Biochemist: The target is a KilA-N domain protein from Bacteroides, with this sequence: MAELRILDFNGTQVSFVVGGRTVLVCVSELSKSLTKAQQPSRWLATKQAKELIRQISQMKRIQVESLVNVRHGGVINGTWMYAEVAVAYAKWLSPEIGKNCSEGIKEVIGVKTSK

The starting binder is a nanobody, numbered sequentially along its chain: QVQLQESGGGLVQAGGSLRLSCAASGSLSSVDFVGWYRQAPGKQRELVAVIFGGGTRYADSVKGRFTISRDNAKNTVYLQMDSLRPEDTAVYYCNAANIYDPKANYWGQGTQVTVSS

Predicted starting complex, target first:
Amino acid sequence: MAELRILDFNGTQVSFVVGGRTVLVCVSELSKSLTKAQQPSRWLATKQAKELIRQISQMKRIQVESLVNVRHGGVINGTWMYAEVAVAYAKWLSPEIGKNCSEGIKEVIGVKTSK
Amino acid sequence: QVQLQESGGGLVQAGGSLRLSCAASGSLSSVDFVGWYRQAPGKQRELVAVIFGGGTRYADSVKGRFTISRDNAKNTVYLQMDSLRPEDTAVYYCNAANIYDPKANYWGQGTQVTVSS
């Protein structure tokens, strides 16, 4: 049973889905005030991103289209990434955004840790 | 397996109100997001409002005027539309989806809302 959590990063609200298989992060909300060159589609086109996503897909046995979900035209809208992929994108943007994303993920999973 | 039926559309004068209903004829347990999309003639479709596990989101153009709610007992999602404007004229569609399963994505056939000046 999935739930939506919204965290604020310096006035930018970012949506997280928790309670499913993993945390999903709406990274298009994270990047909405950033430049065109910083949007998720630009990072996803890089060789580094493609290789990382392929490695995560193989390691976790999760299809690539499940790790990065680009949704249009429906109630689920935006670019959604599994936690590990989202952190990599956020770090590519800046060390500060990477730290905020990692801390946001830890905050929302604090109720559902695997400890 | 989930069928969605919208109702409650019609003709209303500007400043008026309407309430849309989206009734599901199957289990909504396989979906986590339910909401409303609209499309005016010759325009791109746009998200209006969505509800999930206790949270809601609205398009900026409708914030403060529209309210989405859910009645779990009736398996129905509502869109209360207040202070209607001519630019709200569109076909309104119900959509239900699962963020983890792209195949779980269901649309209604739409209900027309016409706002006259």

Structural biologist: Every structure and binding effect here is inferred by computation rather than observed.

Biochemist: If you tried V34→S + Y100→L + P102→L in the binder, what outcome would you anticipate?

Structural biologist: A decline in predicted binding. The binder's Y100, in CDR3, originally rests against target V17, G20 and L24 and hydrogen-bonds to the T22 backbone, while its V34 and P102 only graze the target. Leucine lacks tyrosine's ring and hydroxyl, which may matter, but the variant has no reliable pose to inspect.

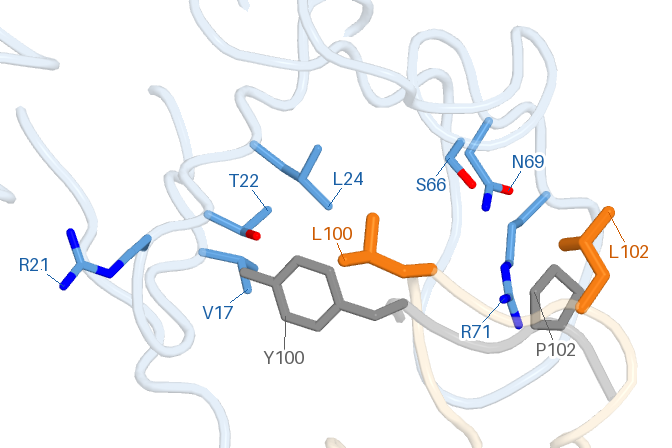
Y100→L and P102→L near target V17, T22, L24 and R71, with old side chains gray, new ones orange and target residues blue. Only one of the repeated predictions is pictured each time, with dashes for its possible hydrogen bonds; the description keeps to bonds found in a majority of the models.

Biochemist: If V50→I + N98→D + Y100→M were made, would binding suffer?

Structural biologist: Yes, it is predicted to. Binder V50, in CDR2, sits against target V75, and binder N98 skims target R71 and I76. Aspartate might seem a good partner for that arginine, but flexible methionine simultaneously replaces the Y100 ring, and no convincing complex emerges.

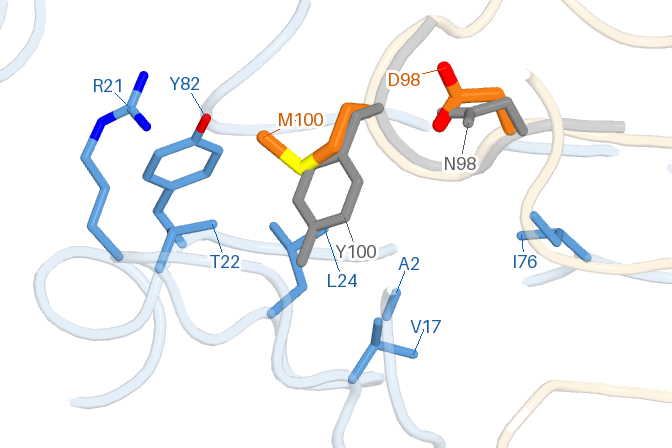
Y100→M and N98→D near target V17, L24 and I76.

Biochemist: Does F33→Q + Y100→L do anything to binding at all?

Structural biologist: Yes, it weakens predicted binding. The binder's F33, in CDR1, covers target V17, V75 and I76, a hydrophobic patch that polar glutamine probably suits poorly. The Y100 ring goes too, and the variant cannot be placed with confidence.

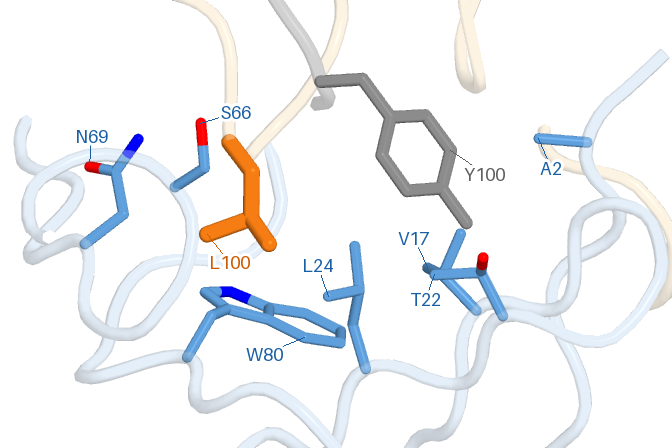
Y100→L near target V17, T22 and L24.

Biochemist: Does F33→I + R57→K lose or gain affinity relative to the working design?

Structural biologist: It loses predicted affinity. Isoleucine keeps binder position 33 hydrophobic, with less reach, and lysine keeps the charge of binder R57, a CDR2 residue just brushing target L4. Mild as both look, the pose becomes uncertain, and the contacts don't say why.

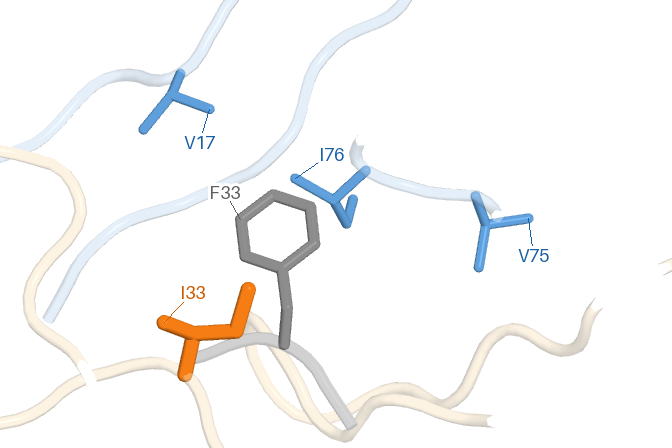
F33→I near target V17, V75 and I76.

Biochemist: Would F52→N + Y100→I bind better or worse than the working design?

Structural biologist: Worse, by prediction. The binder's F52, in CDR2, leans on target L4, and its Y100 on target L24. Removing both rings plausibly costs hydrophobic contact, though there is no dependable pose to confirm it.

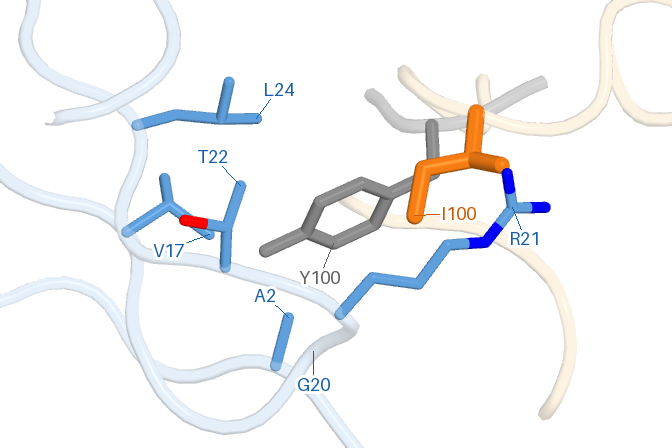
Y100→I near target V17, G20 and L24, with the variant overlaid on the earlier design's pose.

Biochemist: Predict the effect of F33→L + G35→Y + Y100→D on complex formation.

Structural biologist: It is predicted to be disfavoured, with no settled pose. Leucine shrinks binder position 33, tyrosine adds bulk where CDR1's G35 lies near target V75, and aspartate brings charge to the greasy target V17 and L24. Any of these could contribute.

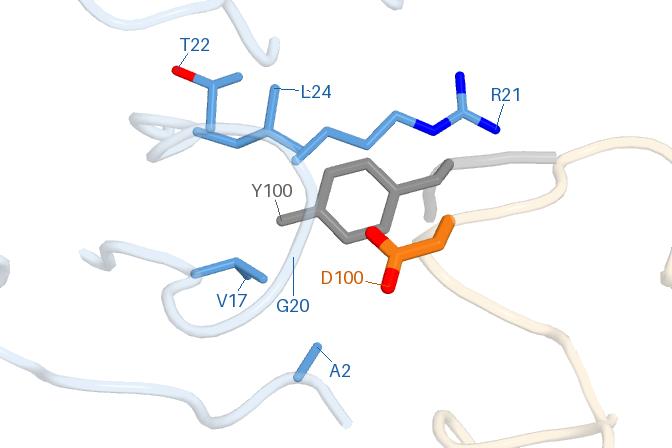
Y100→D near target V17, T22 and L24, with the variant overlaid on the earlier design's pose.

Biochemist: What would you anticipate from F52→S + I99→L?

Structural biologist: A predicted decline. The binder's I99, in CDR3, nestles among target V17, L24, I76 and W80, its backbone hydrogen-bonded to target R71. Leucine branches differently and may fit less well, while serine removes the ring beside target L4. The placement is too uncertain to separate them.

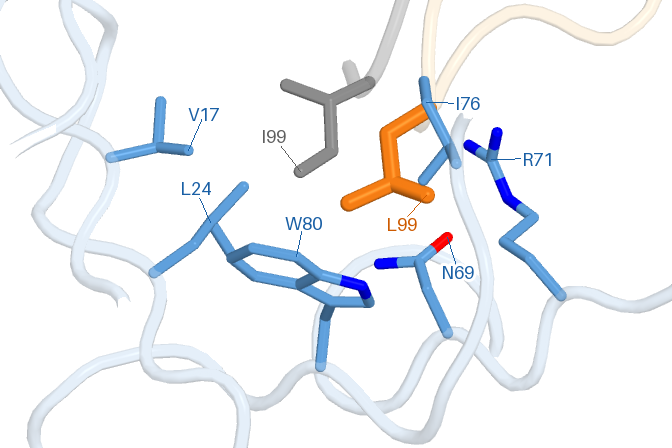
I99→L near target V17, L24, I76 and W80, with the variant overlaid on the earlier design's pose.

Biochemist: Would binding suffer with G53→N + Y100→H?

Structural biologist: Yes, the prediction is weaker and gives no trustworthy pose. Binder G53, in CDR2, passes close to target A2 and E3, where a side chain may be awkward. Histidine keeps a ring at binder position 100, but a smaller, more polar one.

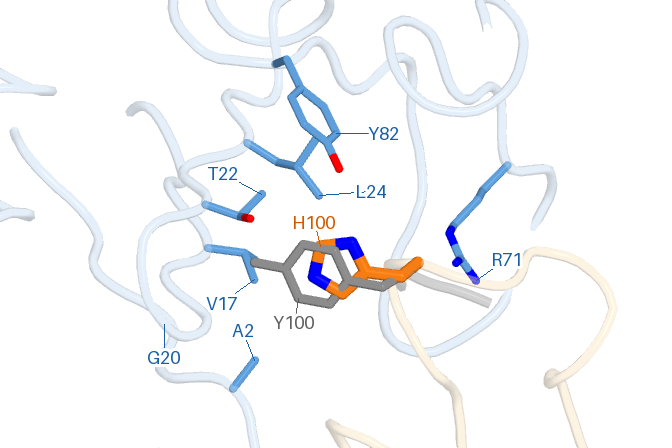
Y100→H near target V17, T22 and L24.

Biochemist: Does D32→E + G35→Y affect binding at all?

Structural biologist: Yes, it weakens computed binding. In the binder's CDR1, D32 lightly touches target A2, and G35 target V75. Glutamate adds only a little length, so I suspect crowding by tyrosine, but the variant has no clear pose.

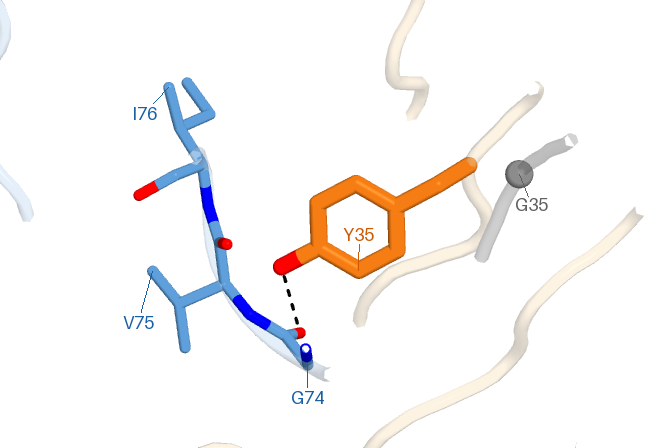
G35→Y near target G74, V75 and I76.

Biochemist: Is affinity lost or gained with F33→I + F52→I?

Structural biologist: Predicted affinity is lost, along with a credible pose. The binder gives up the ring over target V17, V75 and I76 and the ring against target L4. Both replacements are hydrophobic, so greasiness alone appears insufficient.

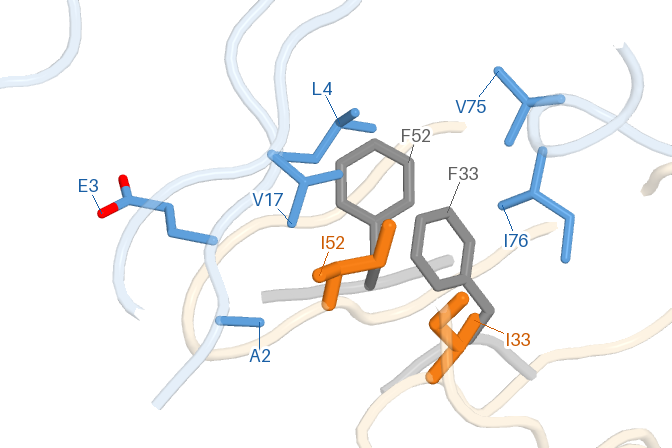
F33→I and F52→I near target L4, V17, V75 and I76.

Biochemist: Would G35→M + G53→I + R57→L bind better or worse?

Structural biologist: Worse in the model, and without a reliable placement. These binder positions make only glancing contact, with target V75, A2 and E3, and L4 respectively. Light contact need not mean spare room: the glycines may be what permits a close approach.

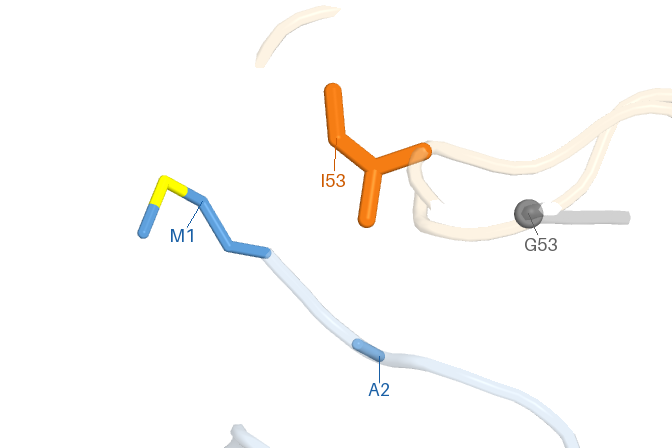
G53→I near target M1 and A2.

Biochemist: Predict how R57→L + N95→Y affects complex formation.

Structural biologist: It is predicted to be disfavoured. Binder N95, at the base of CDR3, lies against target V75 and hydrogen-bonds to its backbone, an arrangement bulky tyrosine is unlikely to reproduce. Leucine also removes the charge at binder position 57. The pose is unresolved, and the starting sequence remains the working design.

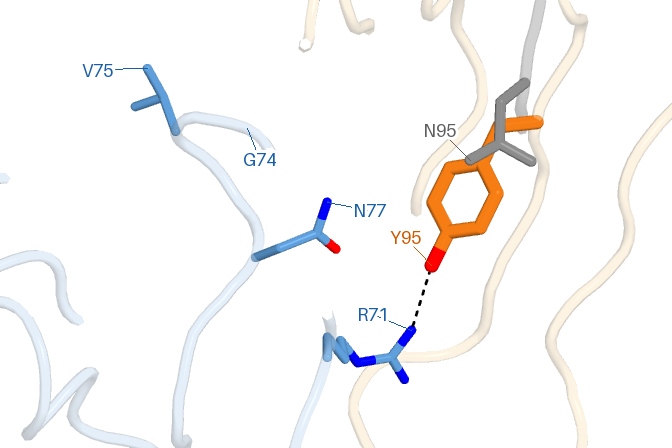
N95→Y near target G74, V75 and N77.

Biochemist: If you tried F52→A + G54→S, what would you expect?

Structural biologist: A predicted improvement, so this becomes the working design. Where the binder's ring leaned on target L4, A52 now makes a backbone-to-backbone hydrogen bond with it, and binder G53 does likewise with target A2. Binder position 54, formerly without steady contact, hydrogen-bonds to target E3 through both backbone and side chain. Elsewhere, binder V50 shifts from target V75 to I76, and framework Y37 bonds to the target V75 backbone.

CDR2 seems to be pairing with the target's N-terminal strand. Small size at 52 may not suffice, since serine appeared there in a losing variant, and neither mutation is isolated.

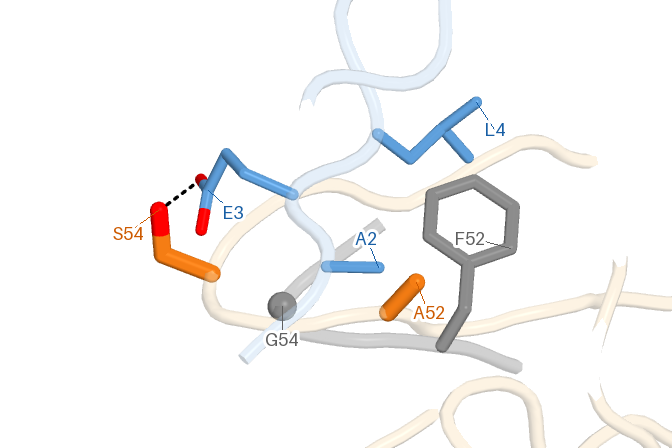
F52→A and G54→S near target A2, E3 and L4.

Biochemist: Would binding suffer if D32→F + A97→I were made?

Structural biologist: Yes, predicted binding falls sharply, leaving no convincing pose. Binder D32 now rests on target A2, and CDR3's A97 sits just within reach of target R71 and V75. Both replacements are much bulkier and may prevent the binder from seating.

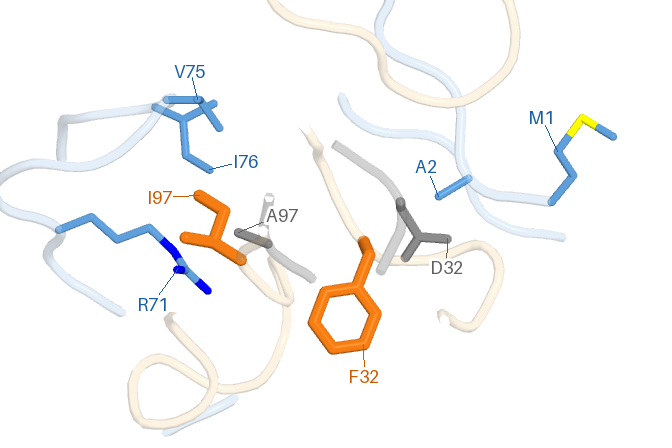
D32→F and A97→I near target A2, R71 and V75.

Biochemist: Does L28→I + F33→I do anything to binding?

Structural biologist: Yes, it strengthens predicted binding, and both mutations carry forward. Binder position 28, in CDR1, has no steady target contact before or after. Binder I33 keeps target V75 but loses V17, while binder N95 gains target G74. These contacts don't explain the gain. F33→I appeared in losing variants earlier, so its effect may depend on the surrounding mutations.

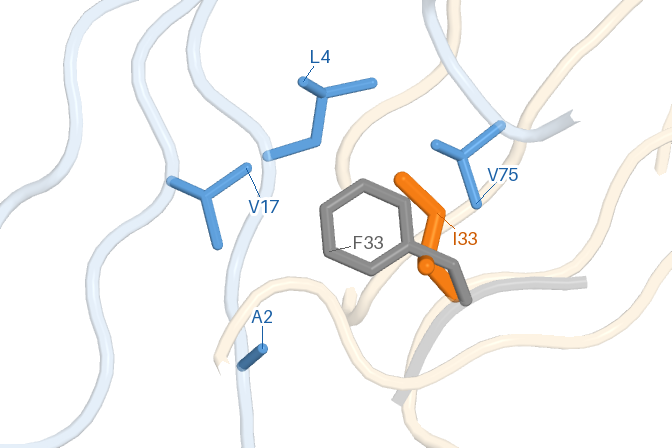
F33→I near target L4, V17 and V75.

Biochemist: Does I33→A + G55→Y lose or gain affinity?

Structural biologist: It loses a great deal of predicted affinity. Binder A33 still touches target V75 and adds I76. In CDR2, Y55 lies on target L4 and I6, but the backbone hydrogen bond that G55 made to target E3 disappears. So do binder A52's bond to target L4 and binder Y37's to target V75. I infer that the new packing cannot repay the disrupted backbone pairing.

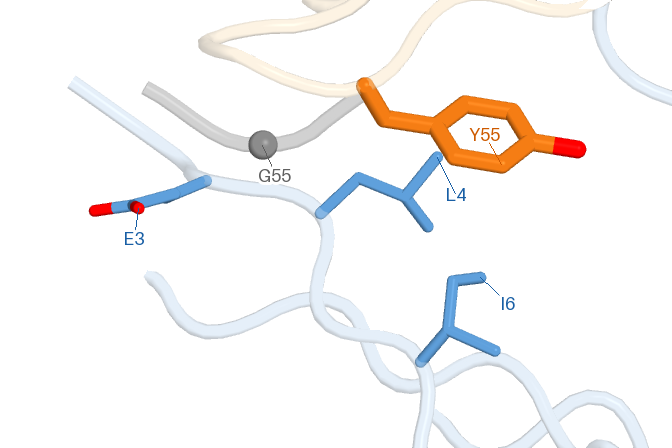
G55→Y near target E3, L4 and I6.

Biochemist: Would I33→F + Y100→F + N105→D bind better or worse than the working design?

Structural biologist: Better, by prediction, and it becomes the working design. The restored binder F33 spans target L4, V17, V75 and I76, where isoleucine reached only V75. Binder A97 and I99 also gain target I76. Binder F100 stays on target L24 but gives up tyrosine's packing and hydrogen bond at target G19, and D105, in CDR3, loses asparagine's bond to the target G73 backbone. Broader hydrophobic coverage plausibly outweighs the lost hydrogen bonds, though no mutation can be credited alone.

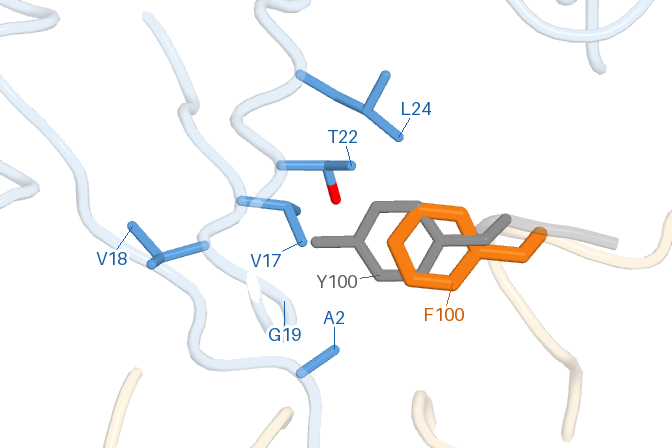
Y100→F near target V17, G19 and L24.

Biochemist: Predict the outcome of A97→L + F100→Q for complex formation.

Structural biologist: It is predicted to be strongly disfavoured. Binder L97 adds target V75 to its contact with I76, but binder F33 loses V75 and binder P102 leaves target R71, suggesting that leucine displaces its neighbours. Binder Q100 still meets target L24, but a polar amide is probably a poorer partner than a ring.

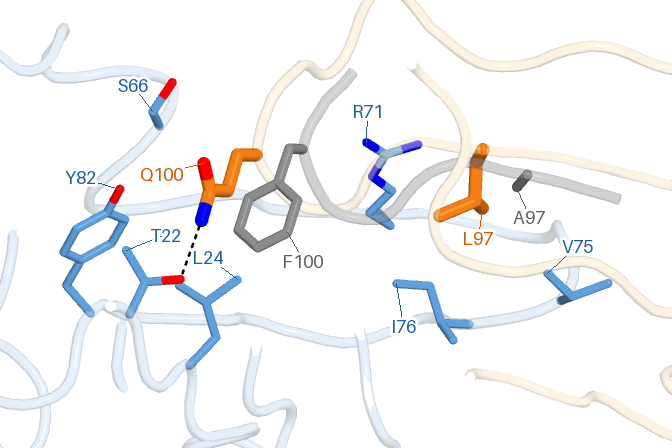
A97→L and F100→Q near target L24, V75 and I76.

Biochemist: What would you anticipate from F33→L + V50→L + I99→L?

Structural biologist: A large predicted decline. Binder L33 loses all steady target contact, and binder L50 moves from target V75 to I76. Binder L99 keeps target L24 and W80 and adds V17, but loses I76 and the backbone hydrogen bond to R71. Hydrophobic character is conserved throughout, so shape is the likely problem.

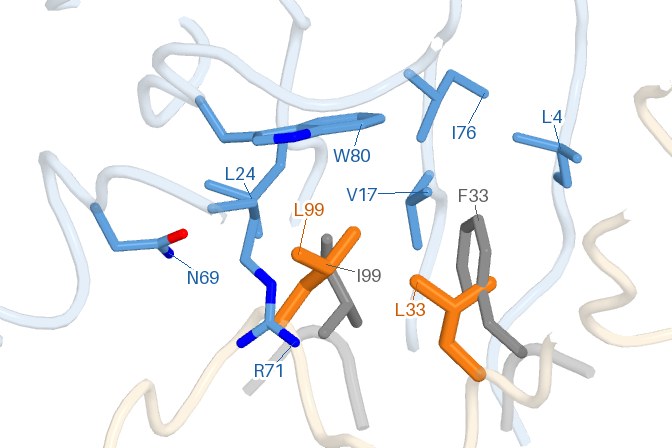
F33→L and I99→L near target L4, V17, L24, I76 and W80.

Biochemist: Which design comes out best overall?

Structural biologist: The one carrying L28→I + F52→A + G54→S + Y100→F + N105→D, with F33 restored. It has a confidently modelled interface and is predicted to bind far better than the start: QVQLQESGGGLVQAGGSLRLSCAASGSISSVDFVGWYRQAPGKQRELVAVIAGSGTRYADSVKGRFTISRDNAKNTVYLQMDSLRPEDTAVYYCNAANIFDPKADYWGQGTQVTVSS

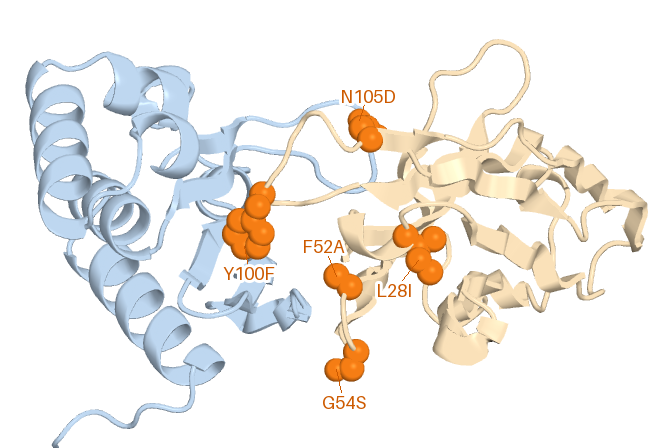
The whole final complex, with the target pale blue, the binder pale orange and side chains that differ from the start as orange spheres.

Biochemist: So what does this target want from a binder?

Structural biologist: The predictions favour backbone pairing beside well-fitted hydrophobic contact. Binder A52, G53 and S54, all small, hydrogen-bond along target A2, E3 and L4. Binder F33 covers target L4, V17, V75 and I76, although isoleucine is tolerated there in one setting. Branched binder I99 fits against target L24, I76 and W80, and an aromatic ring at binder position 100 lies on target L24 without apparently needing a hydroxyl.

Around these, the binder's Y37, L47, V50 and W107 enclose the target's G73 to V75 loop, and its N95 amide bonds to that loop's backbone. Binder R57 offers a salt bridge to target E29 and a hydrogen bond to target S15.

The predictions argue against bulk at binder positions 35, 53, 55, 95 and 97, polar replacements at 33 and 100, and treating leucine as interchangeable with other hydrophobic residues. Since the mutations come in groups, each of these preferences remains an inference.